The starting design is a nanobody modelled against FliS, a flagellar secretion chaperone from Campylobacterales, with its CDR loops lying across a mostly helical surface. All structures and binding outcomes here are computed predictions, not measurements.

Target: MRQSAYNAYTQNQTGVYSPEKLIEMLYEGLLKFTSLAKRAIEMDDMEAKANYINRSTDIFIELLDSLSNDGSQMTAYLSGLYMHQIKSLAEANRKNSTQELDTIIHVVKVLLETWREETHVAAEVA

Starting nanobody: QVQLVESGGGLVQPGRSLRLSCAASGYDFPLYRQAWYRQAPGKQRELVASINVIGRTNYADSVKGRFTISRDNGKNTVYLQMNSLKPEDTAVYYCNVRRNSYWGQGTQVTVSS

Predicted starting complex, target first:
């Protein structure tokens, strides 16, 4: 979904996307690029593999940069989770292996589903 | 494919202001951290300011309170407003995306009497 009714009213006065929508788009990008990296390994395309793994890595780094510096247990959990995914991407690249990518895709699907549910509930309450 | 084009540099007197722009293309601009770096002659390139995906900013100590980074996701452009310029700010200023993966060609800022 490119834009909600809420964003249409906001767009008359300010920028294009809310922070919540931007995080959703980052998770969607992770699914896209990690899946493309998996396909590249299956097709024996090493240049595409490296490119898509690098793009997924960049997105996890952006997610790390977007976490609040509040010291909460949730922030610490997500920070550790994202750093682990970056290490798994590097391992998949070195091993030319799809197993780590399958795990990453599963983790990101859960993150994206949970994020959508939380932001949907918040929008209905507001 | 990725292109970063800096503009807005020039020669100005101390205490004056300049606004740098970086027009970006060839990638999903809203989804990436944007940064300004600078390099003075004989020195290492250093981070000046950065702005992440959700708008959180960070500044080098030497420019805090004088420089402001901003982004316009509708125009795929990142800005650096530089106020109260000092001779020490003289450098080539570079726009950067993806943790040093892509750089513009730079724009010269010279602060001199």
């Amino acid at each position: 979904m490119r834009q909600s009714a809420y964003n249409a009213y906001t767009q008359n006065q300010t920028g294009v996307y809310s922070p919540e929508k931007l995080i959703e788009m980052l998770y969607e990008g992770l699914l896209k690029f990690t899946s493309l990296a998996k396909r590249a390994i299956e097709m024996d395309d090493m240049e595409a593999k490296a490119n898509y793994i690098n793009r997924s890595t960049d997105i996890f780094i952006e997610l790390l940069d977007s976490l609040s510096n509040d010291g909460s247990q949730m922030t610490a959990y997500l920070s550790g989770l994202y750093m682990h995914q970056i290490k798994s991407l590097a391992e998949a690249n070195r091993k030319n292996s799809t197993q780590e990518l399958d795990t990453i895709i599963h983790v990101v699907k859960v993150l994206l589903e949970t994020w959508r549910e939380e932001t949907h509930v918040a929008a209905e309450v507001a | 494919q990725v292109q970063l084009v800096e503009s807005g540099g020039g020669l100005v007197q101390p205490g004056r202001s300049l606004r740098l722009s970086c027009a970006a293309s060839g990638y999903d601009f809203p989804l990436y951290r944007q940064a300004w770096y600078r390099q003075a002659p004989g020195k290492q390139r250093e981070l000046v300011a950065s702005i992440n995906v959700i708008g959180r900013t960070n500044y080098a100590d030497s420019v805090k309170g004088r420089f402001t980074i901003s982004r316009d996701n509708g125009k795929n452009t990142v800005y650096l407003q530089m106020n109260s310029l000092k001779p020490e700010d003289t450098a080539v200023y570079y726009c950067n995306v993806r943790r040093n993966s892509y750089w513009g060609q730079g724009t010269q800022v010279t602060v001199s009497s």

Numbering is sequential along each chain rather than by an antibody scheme. Residues belong to the nanobody unless marked as the target's.

In CDR1, L31 rests on target M25 and L26, and R33 has a backbone hydrogen bond with target E62. In CDR2, V53 touches target L22, L26 and E62, and I54 touches target P19, I23 and S66, while N52 and R56 hydrogen-bond to the backbone of target D65 and L67, respectively. In CDR3, R98 pairs with target D58 but lies near the like-charged target R55, and R99 leans on target I61. Each trial mutates the parent, the best design so far.

Q: Is the variant with R33->Y and R99->G expected to keep, gain or lose binding?

A: It is likely to lose binding. The mutations remove positive charges facing an acidic helix, and glycine leaves no side chain to cover target I61. The variant cannot be placed reliably, so these explanations remain inferences.

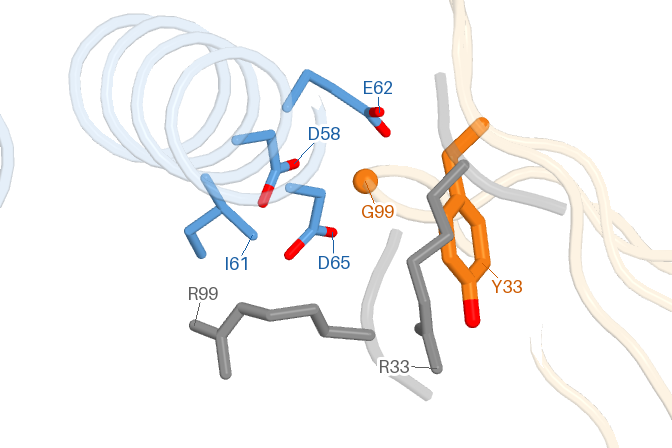
R33->Y and R99->G near target D58, I61, E62 and D65, with old side chains gray, new ones orange and target residues blue. Here and below, any dashes link polar atoms that lie close in one sampled model; only those that persist from model to model count as bonds in the text.

Q: Do Y32->K, N52->Y and I54->R raise predicted binding?

A: They don't; they lower it. Y32 only grazes target E62 in the parent, whereas I54 occupies a largely nonpolar patch that may suit arginine poorly. With no dependable pose, the blame cannot be assigned.

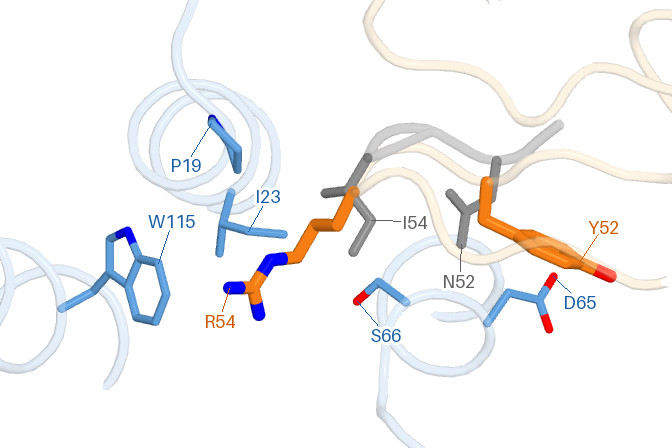
I54->R and N52->Y beside target P19, I23, D65 and S66.

Q: If the N52->A variant were built, would it beat the parent?

A: Probably not; they are predicted to be even. Alanine cannot make the side-chain hydrogen bond to target D65, so that bond may matter little here, although the variant's placement is uncertain.

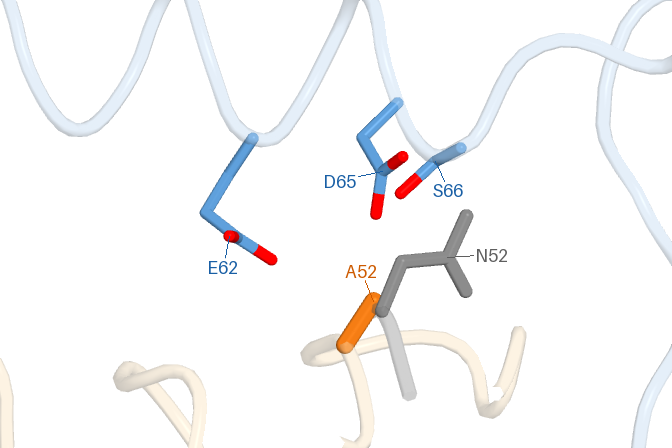
N52->A beside target E62, D65 and S66.

Q: Do Q34->M and I54->A strengthen binding?

A: No, predicted binding gets weaker. Q34 has no consistent contact, while alanine at 54 would cover less of target P19 and I23. That is a plausible cost, but no trustworthy pose confirms it.

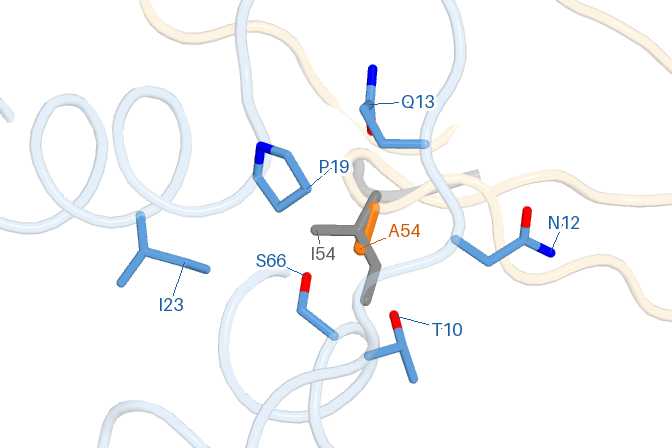
I54->A beside target P19, I23 and S66.

Q: With R56->W and R98->Q, should binding hold, rise or fall?

A: It is likely to fall. The mutations replace the arginine bonded to target L67 and give up the salt bridge to target D58. Relieving repulsion from target R55 apparently does not compensate, though the new contacts are unresolved.

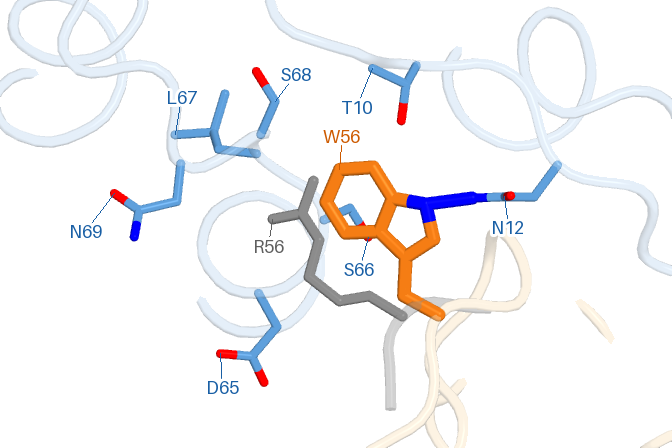
R56->W beside target D65, S66, L67 and S68.

Q: Does L31->V raise predicted binding?

A: It does, and this variant becomes the parent. The smaller side chain trades target M25 and L26 for target L22, and the nanobody shifts. F29 now lies against target L26 and G29, and D28 forms a salt bridge with target R55. The gain probably comes from this reseating more than from valine's own contact.

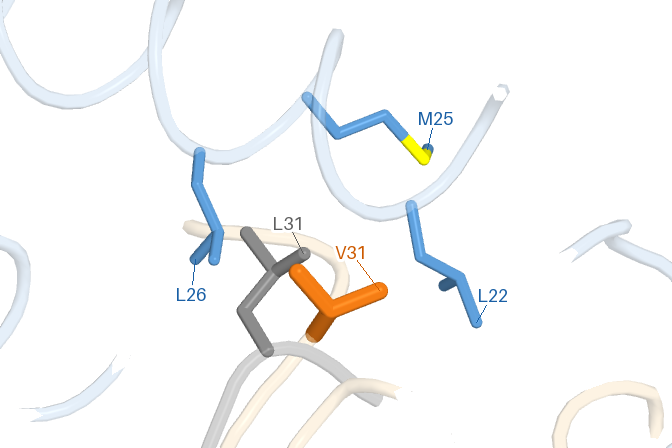
L31->V beside target L22, M25 and L26.

Q: Would a variant carrying D28->T, V53->I and R56->Y outdo the parent?

A: Probably not; it is predicted to fall far short. Threonine cannot keep the salt bridge to target R55, isoleucine adds bulk near target L26, and tyrosine replaces an arginine bonded to the backbone of target D65, S66 and L67. No reliable pose shows which matters most.

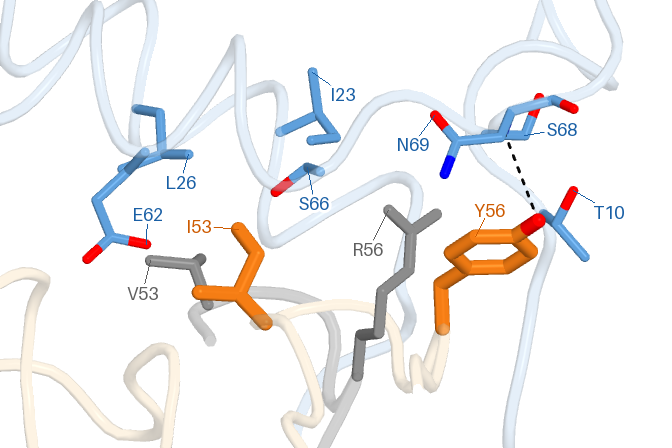
R56->Y and V53->I near target I23, L26, E62, S66 and S68.

Q: Is binding stronger with D28->H, I54->H and R98->S?

A: No, it is modelled as weaker. The charges that pair with target R55 and D58 disappear, and a polar ring replaces the isoleucine on target I23. Any of these could hurt, and the binding position is unclear.

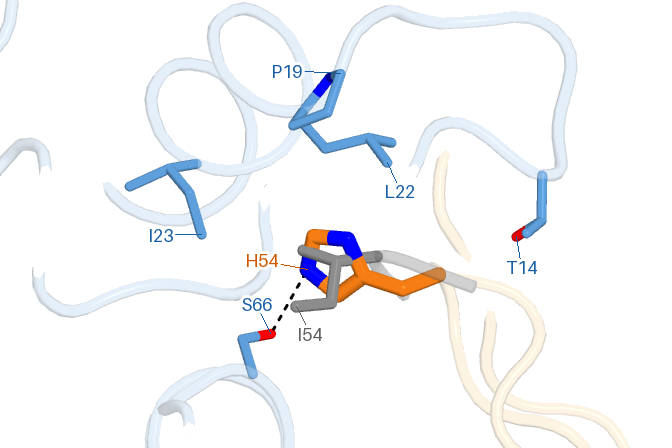
I54->H beside target P19, L22, I23 and S66.

Q: What should F29->E, I54->L and R98->Y do to binding?

A: Binding is likely to hold steady, so the parent stays. E29 keeps touching target F33 and pairs with target R55, but surrenders target L26, G29 and I59. L54 swaps target I23 for P19, and Y98 lies against target R55 without the bridge to target D58. Y32 gains contact with target L26 and E62 as V31 leaves target L22. Gains and losses seem to cancel.

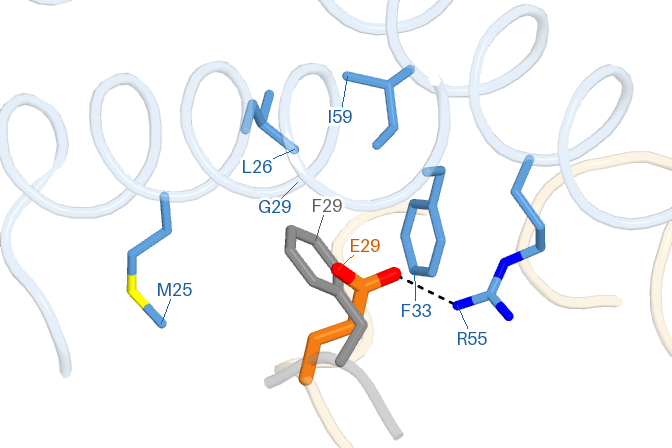
F29->E near target L26, G29, F33, R55 and I59.

Q: Do V31->F, Y32->K and R33->K improve predicted binding?

A: They do, by a wide margin, and all are carried forward. The nanobody shifts, and F31 spreads over target M25, L26, G29, F33 and I59, largely taking over from F29. A broad ring suits this hydrophobic patch, where the side-chain-free target G29 leaves room. K32 trades a hydrogen bond to target R55 for a salt bridge to target D58, and K33 pairs with target D65. R98 now bridges to target E62 and D65. The mutations arrive together, so they share the credit.

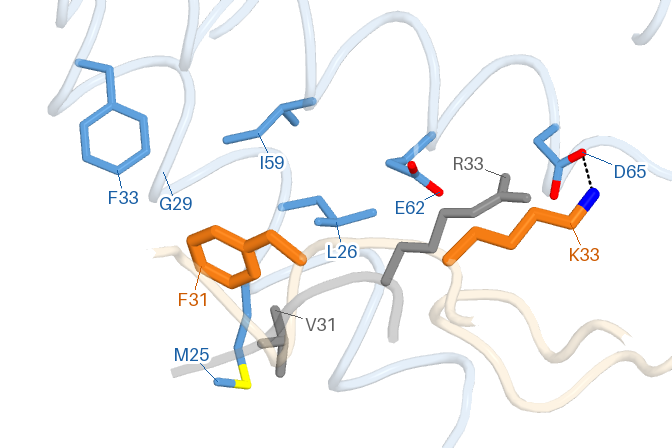
V31->F and R33->K near target M25, L26, G29, F33, I59, E62 and D65.

Q: Would F31->L, K33->R and I54->V together beat this new parent?

A: Probably not; predicted binding falls short. Leucine reaches only target M25 and L26, R33 misses target D65, and valine loses target P19. The salt bridges from D28 and K32 also vanish, and new contacts from N52, V53 and N73 apparently cannot make up the difference.

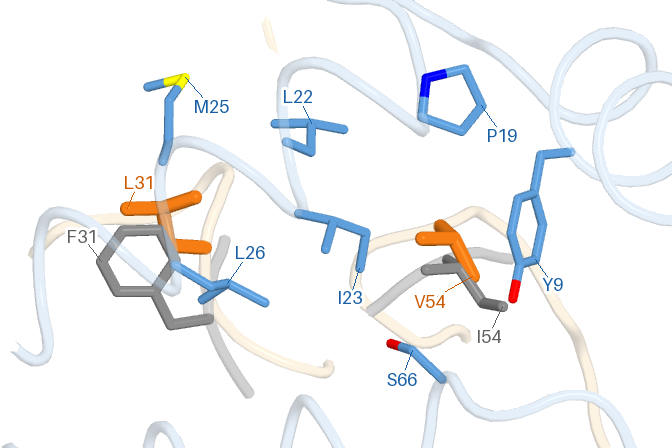
F31->L and I54->V near target P19, I23, M25, L26 and S66.

Q: Do K33->R, N52->G and V53->T tighten binding?

A: No, predicted binding is much weaker. R33 keeps the salt bridge to target D65 but fits less snugly, G52 loses the hydrogen bond to that residue, and the more polar T53 still touches target E62. These modest changes do not fully explain so large a drop.

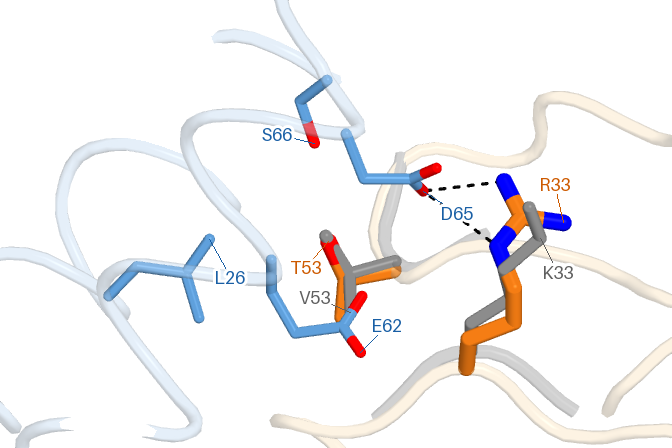
V53->T and K33->R near target L26, E62, D65 and S66.

Q: How is the variant with D28->G, N52->G and R99->E expected to fare?

A: It is likely to lose a great deal of binding. The glycines remove side chains bonded to target R55 and D65. R99 pairs with target D58 in the parent, so glutamate could turn attraction into repulsion, although no credible pose emerges.

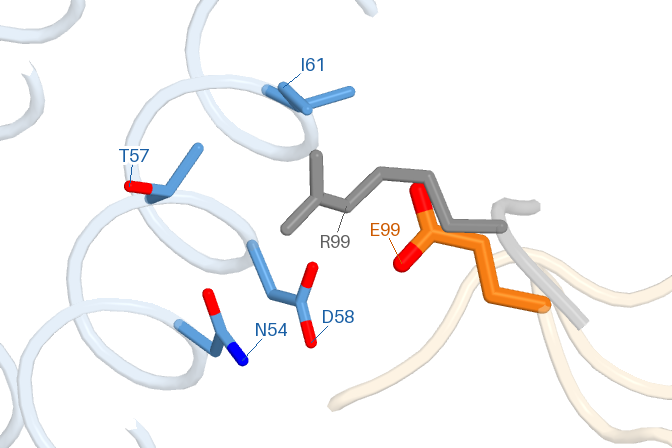
R99->E beside target N54, T57, D58 and I61.

Q: Do N52->W and R98->Y raise predicted binding?

A: They don't; they lower it sharply. Bulky rings replace a hydrogen bond to target D65 and salt bridges to target E62 and D65. Crowding along this acidic stretch is possible, but the variant's placement is too uncertain to tell.

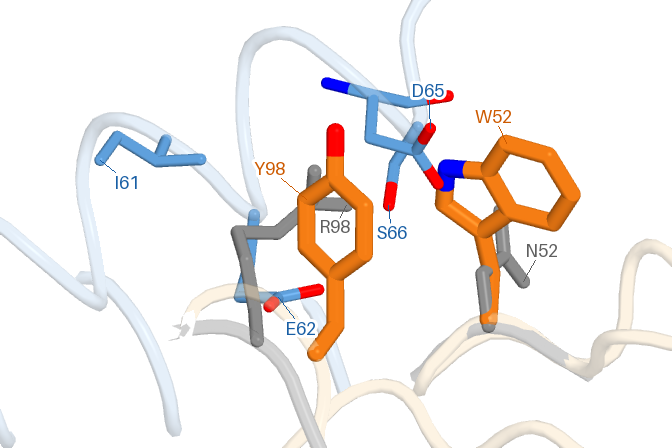
R98->Y and N52->W near target I61, E62, D65 and S66, with the variant overlaid on the parent's pose.

Q: If built with F31->N, K33->R and N52->G, would the nanobody surpass its parent?

A: Probably not; it is predicted to trail badly. Small, polar asparagine is a poor match for the hydrophobic patch under F31, and the other mutations alter partners of target D65. Without a settled pose, their effects cannot be separated.

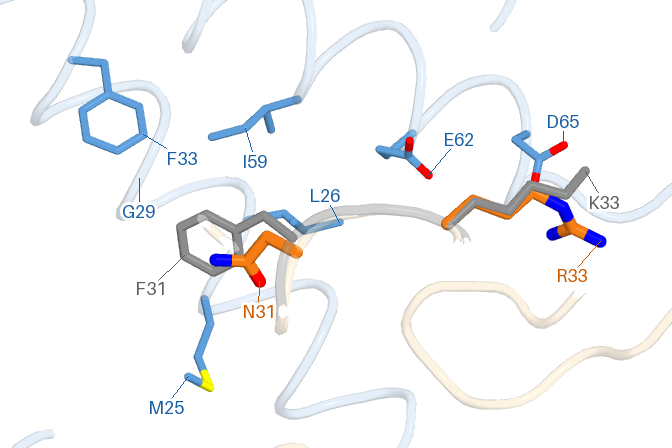
F31->N and K33->R near target L26, G29, F33, I59, E62 and D65, with the variant overlaid on the parent's pose.

Q: Do N52->H, V53->W and R99->L strengthen binding?

A: No, computed binding drops steeply. Tryptophan may be too large for valine's place against target E62, histidine may disturb the bond to target D65, and leucine cannot pair with target D58. The model offers no firm pose to test these ideas.

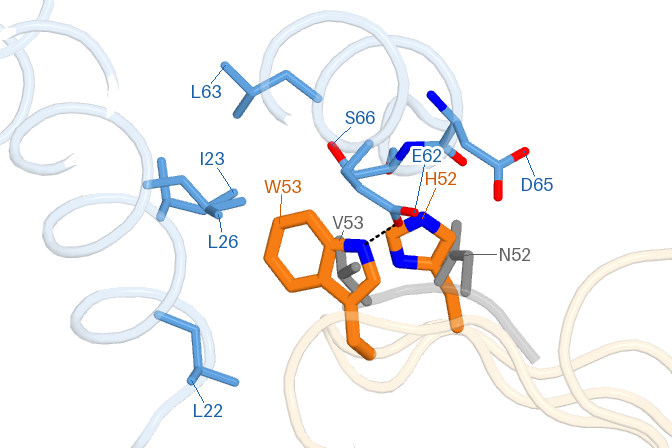
V53->W and N52->H near target L22, L26, E62, D65 and S66.

Q: With R98->H and R99->L, is binding expected to hold, rise or fall?

A: It is likely to rise, and this variant becomes the parent. H98 rests against target E62 and hydrogen-bonds to it, while L99 keeps the contact with target I61, a natural nonpolar pairing. Both arginines' salt bridges disappear, so the contacts alone do not explain the gain. Perhaps K32 and K33 already supply enough positive charge.

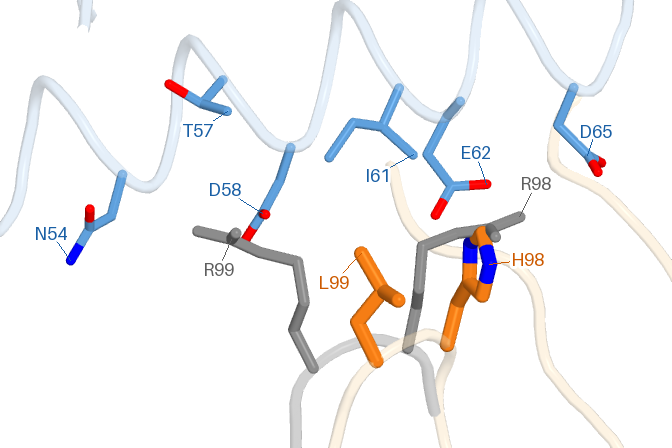
R98->H and R99->L near target D58, I61, E62 and D65.

Q: Does K33->N raise predicted binding?

A: It doesn't; it lowers it greatly. Asparagine keeps the backbone hydrogen bond with target E62 and adds contact there, but loses both the salt bridge and the close fit with target D65. As the only mutation, it suggests that lysine's reach and charge matter.

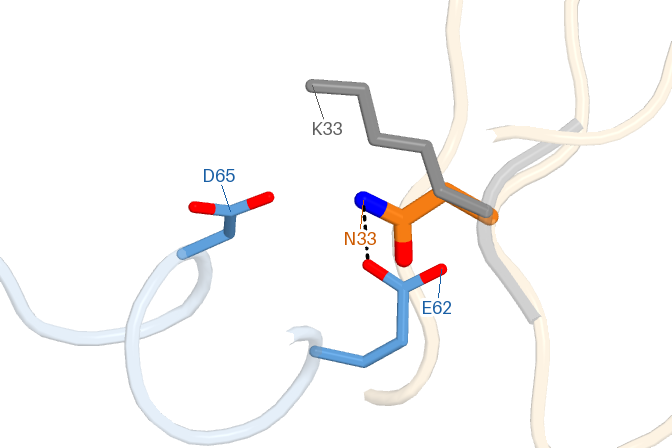
K33->N beside target E62 and D65.

Q: Would the L99->F variant bind better than the parent?

A: Probably not; it is predicted to fall short. Phenylalanine still touches target I61 but gains no new partner, and K33 sits less closely against target D65. The larger ring may nudge the neighboring loop.

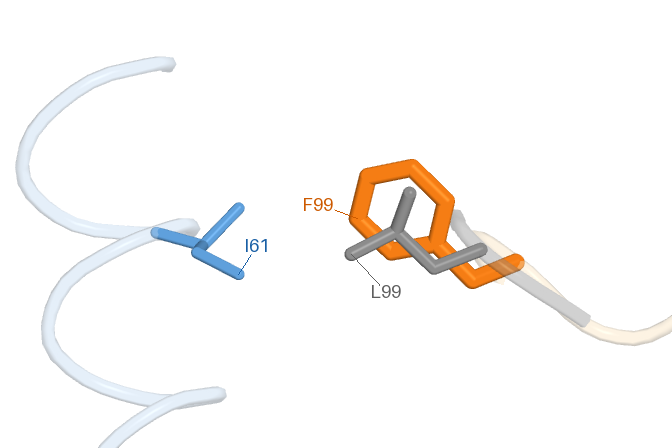
L99->F beside target I61.

The best design overall is the one completed by R98->H and R99->L. Relative to the start it carries L31->F, Y32->K, R33->K, R98->H and R99->L, and it is predicted to bind far better, with a confidently modelled interface.

Final nanobody: QVQLVESGGGLVQPGRSLRLSCAASGYDFPFKKQAWYRQAPGKQRELVASINVIGRTNYADSVKGRFTISRDNGKNTVYLQMNSLKPEDTAVYYCNVHLNSYWGQGTQVTVSS

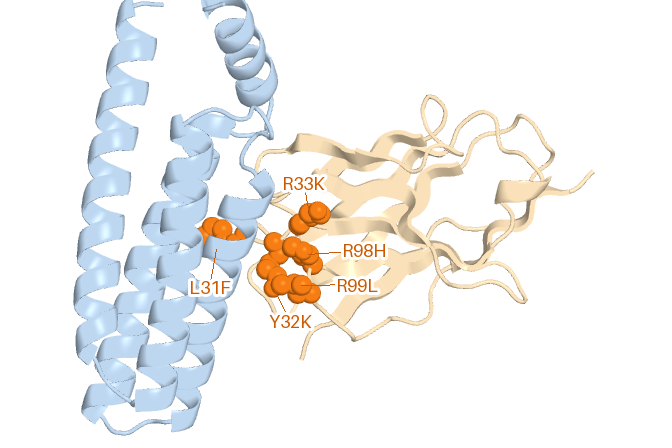
The whole final complex, with the target pale blue, the nanobody pale orange and side chains that differ from the start as orange spheres.

The predictions favor an aromatic ring at 31 over target L26, G29, F33 and I59, with aspartate at 28 facing target R55. They favor lysines at 32 and 33 for target D58 and D65, with the clearest evidence at 33. In CDR2, the preferred design keeps aliphatic V53 on target L26 and E62, I54 on target P19, I23 and S66, and R56 bonded to the backbone of target S66. In CDR3, they favor histidine at 98 for target E62 together with leucine at 99 for target I61.

In this setting, the predictions argue against asparagine at 33 and phenylalanine at 99. Less certainly, because the mutations come in groups, they discourage replacing F31 with a smaller residue, removing the charge at 28, placing glycine at 52, bulky rings at 52, 53 or 56, small or polar residues at 54, and an acid at 99.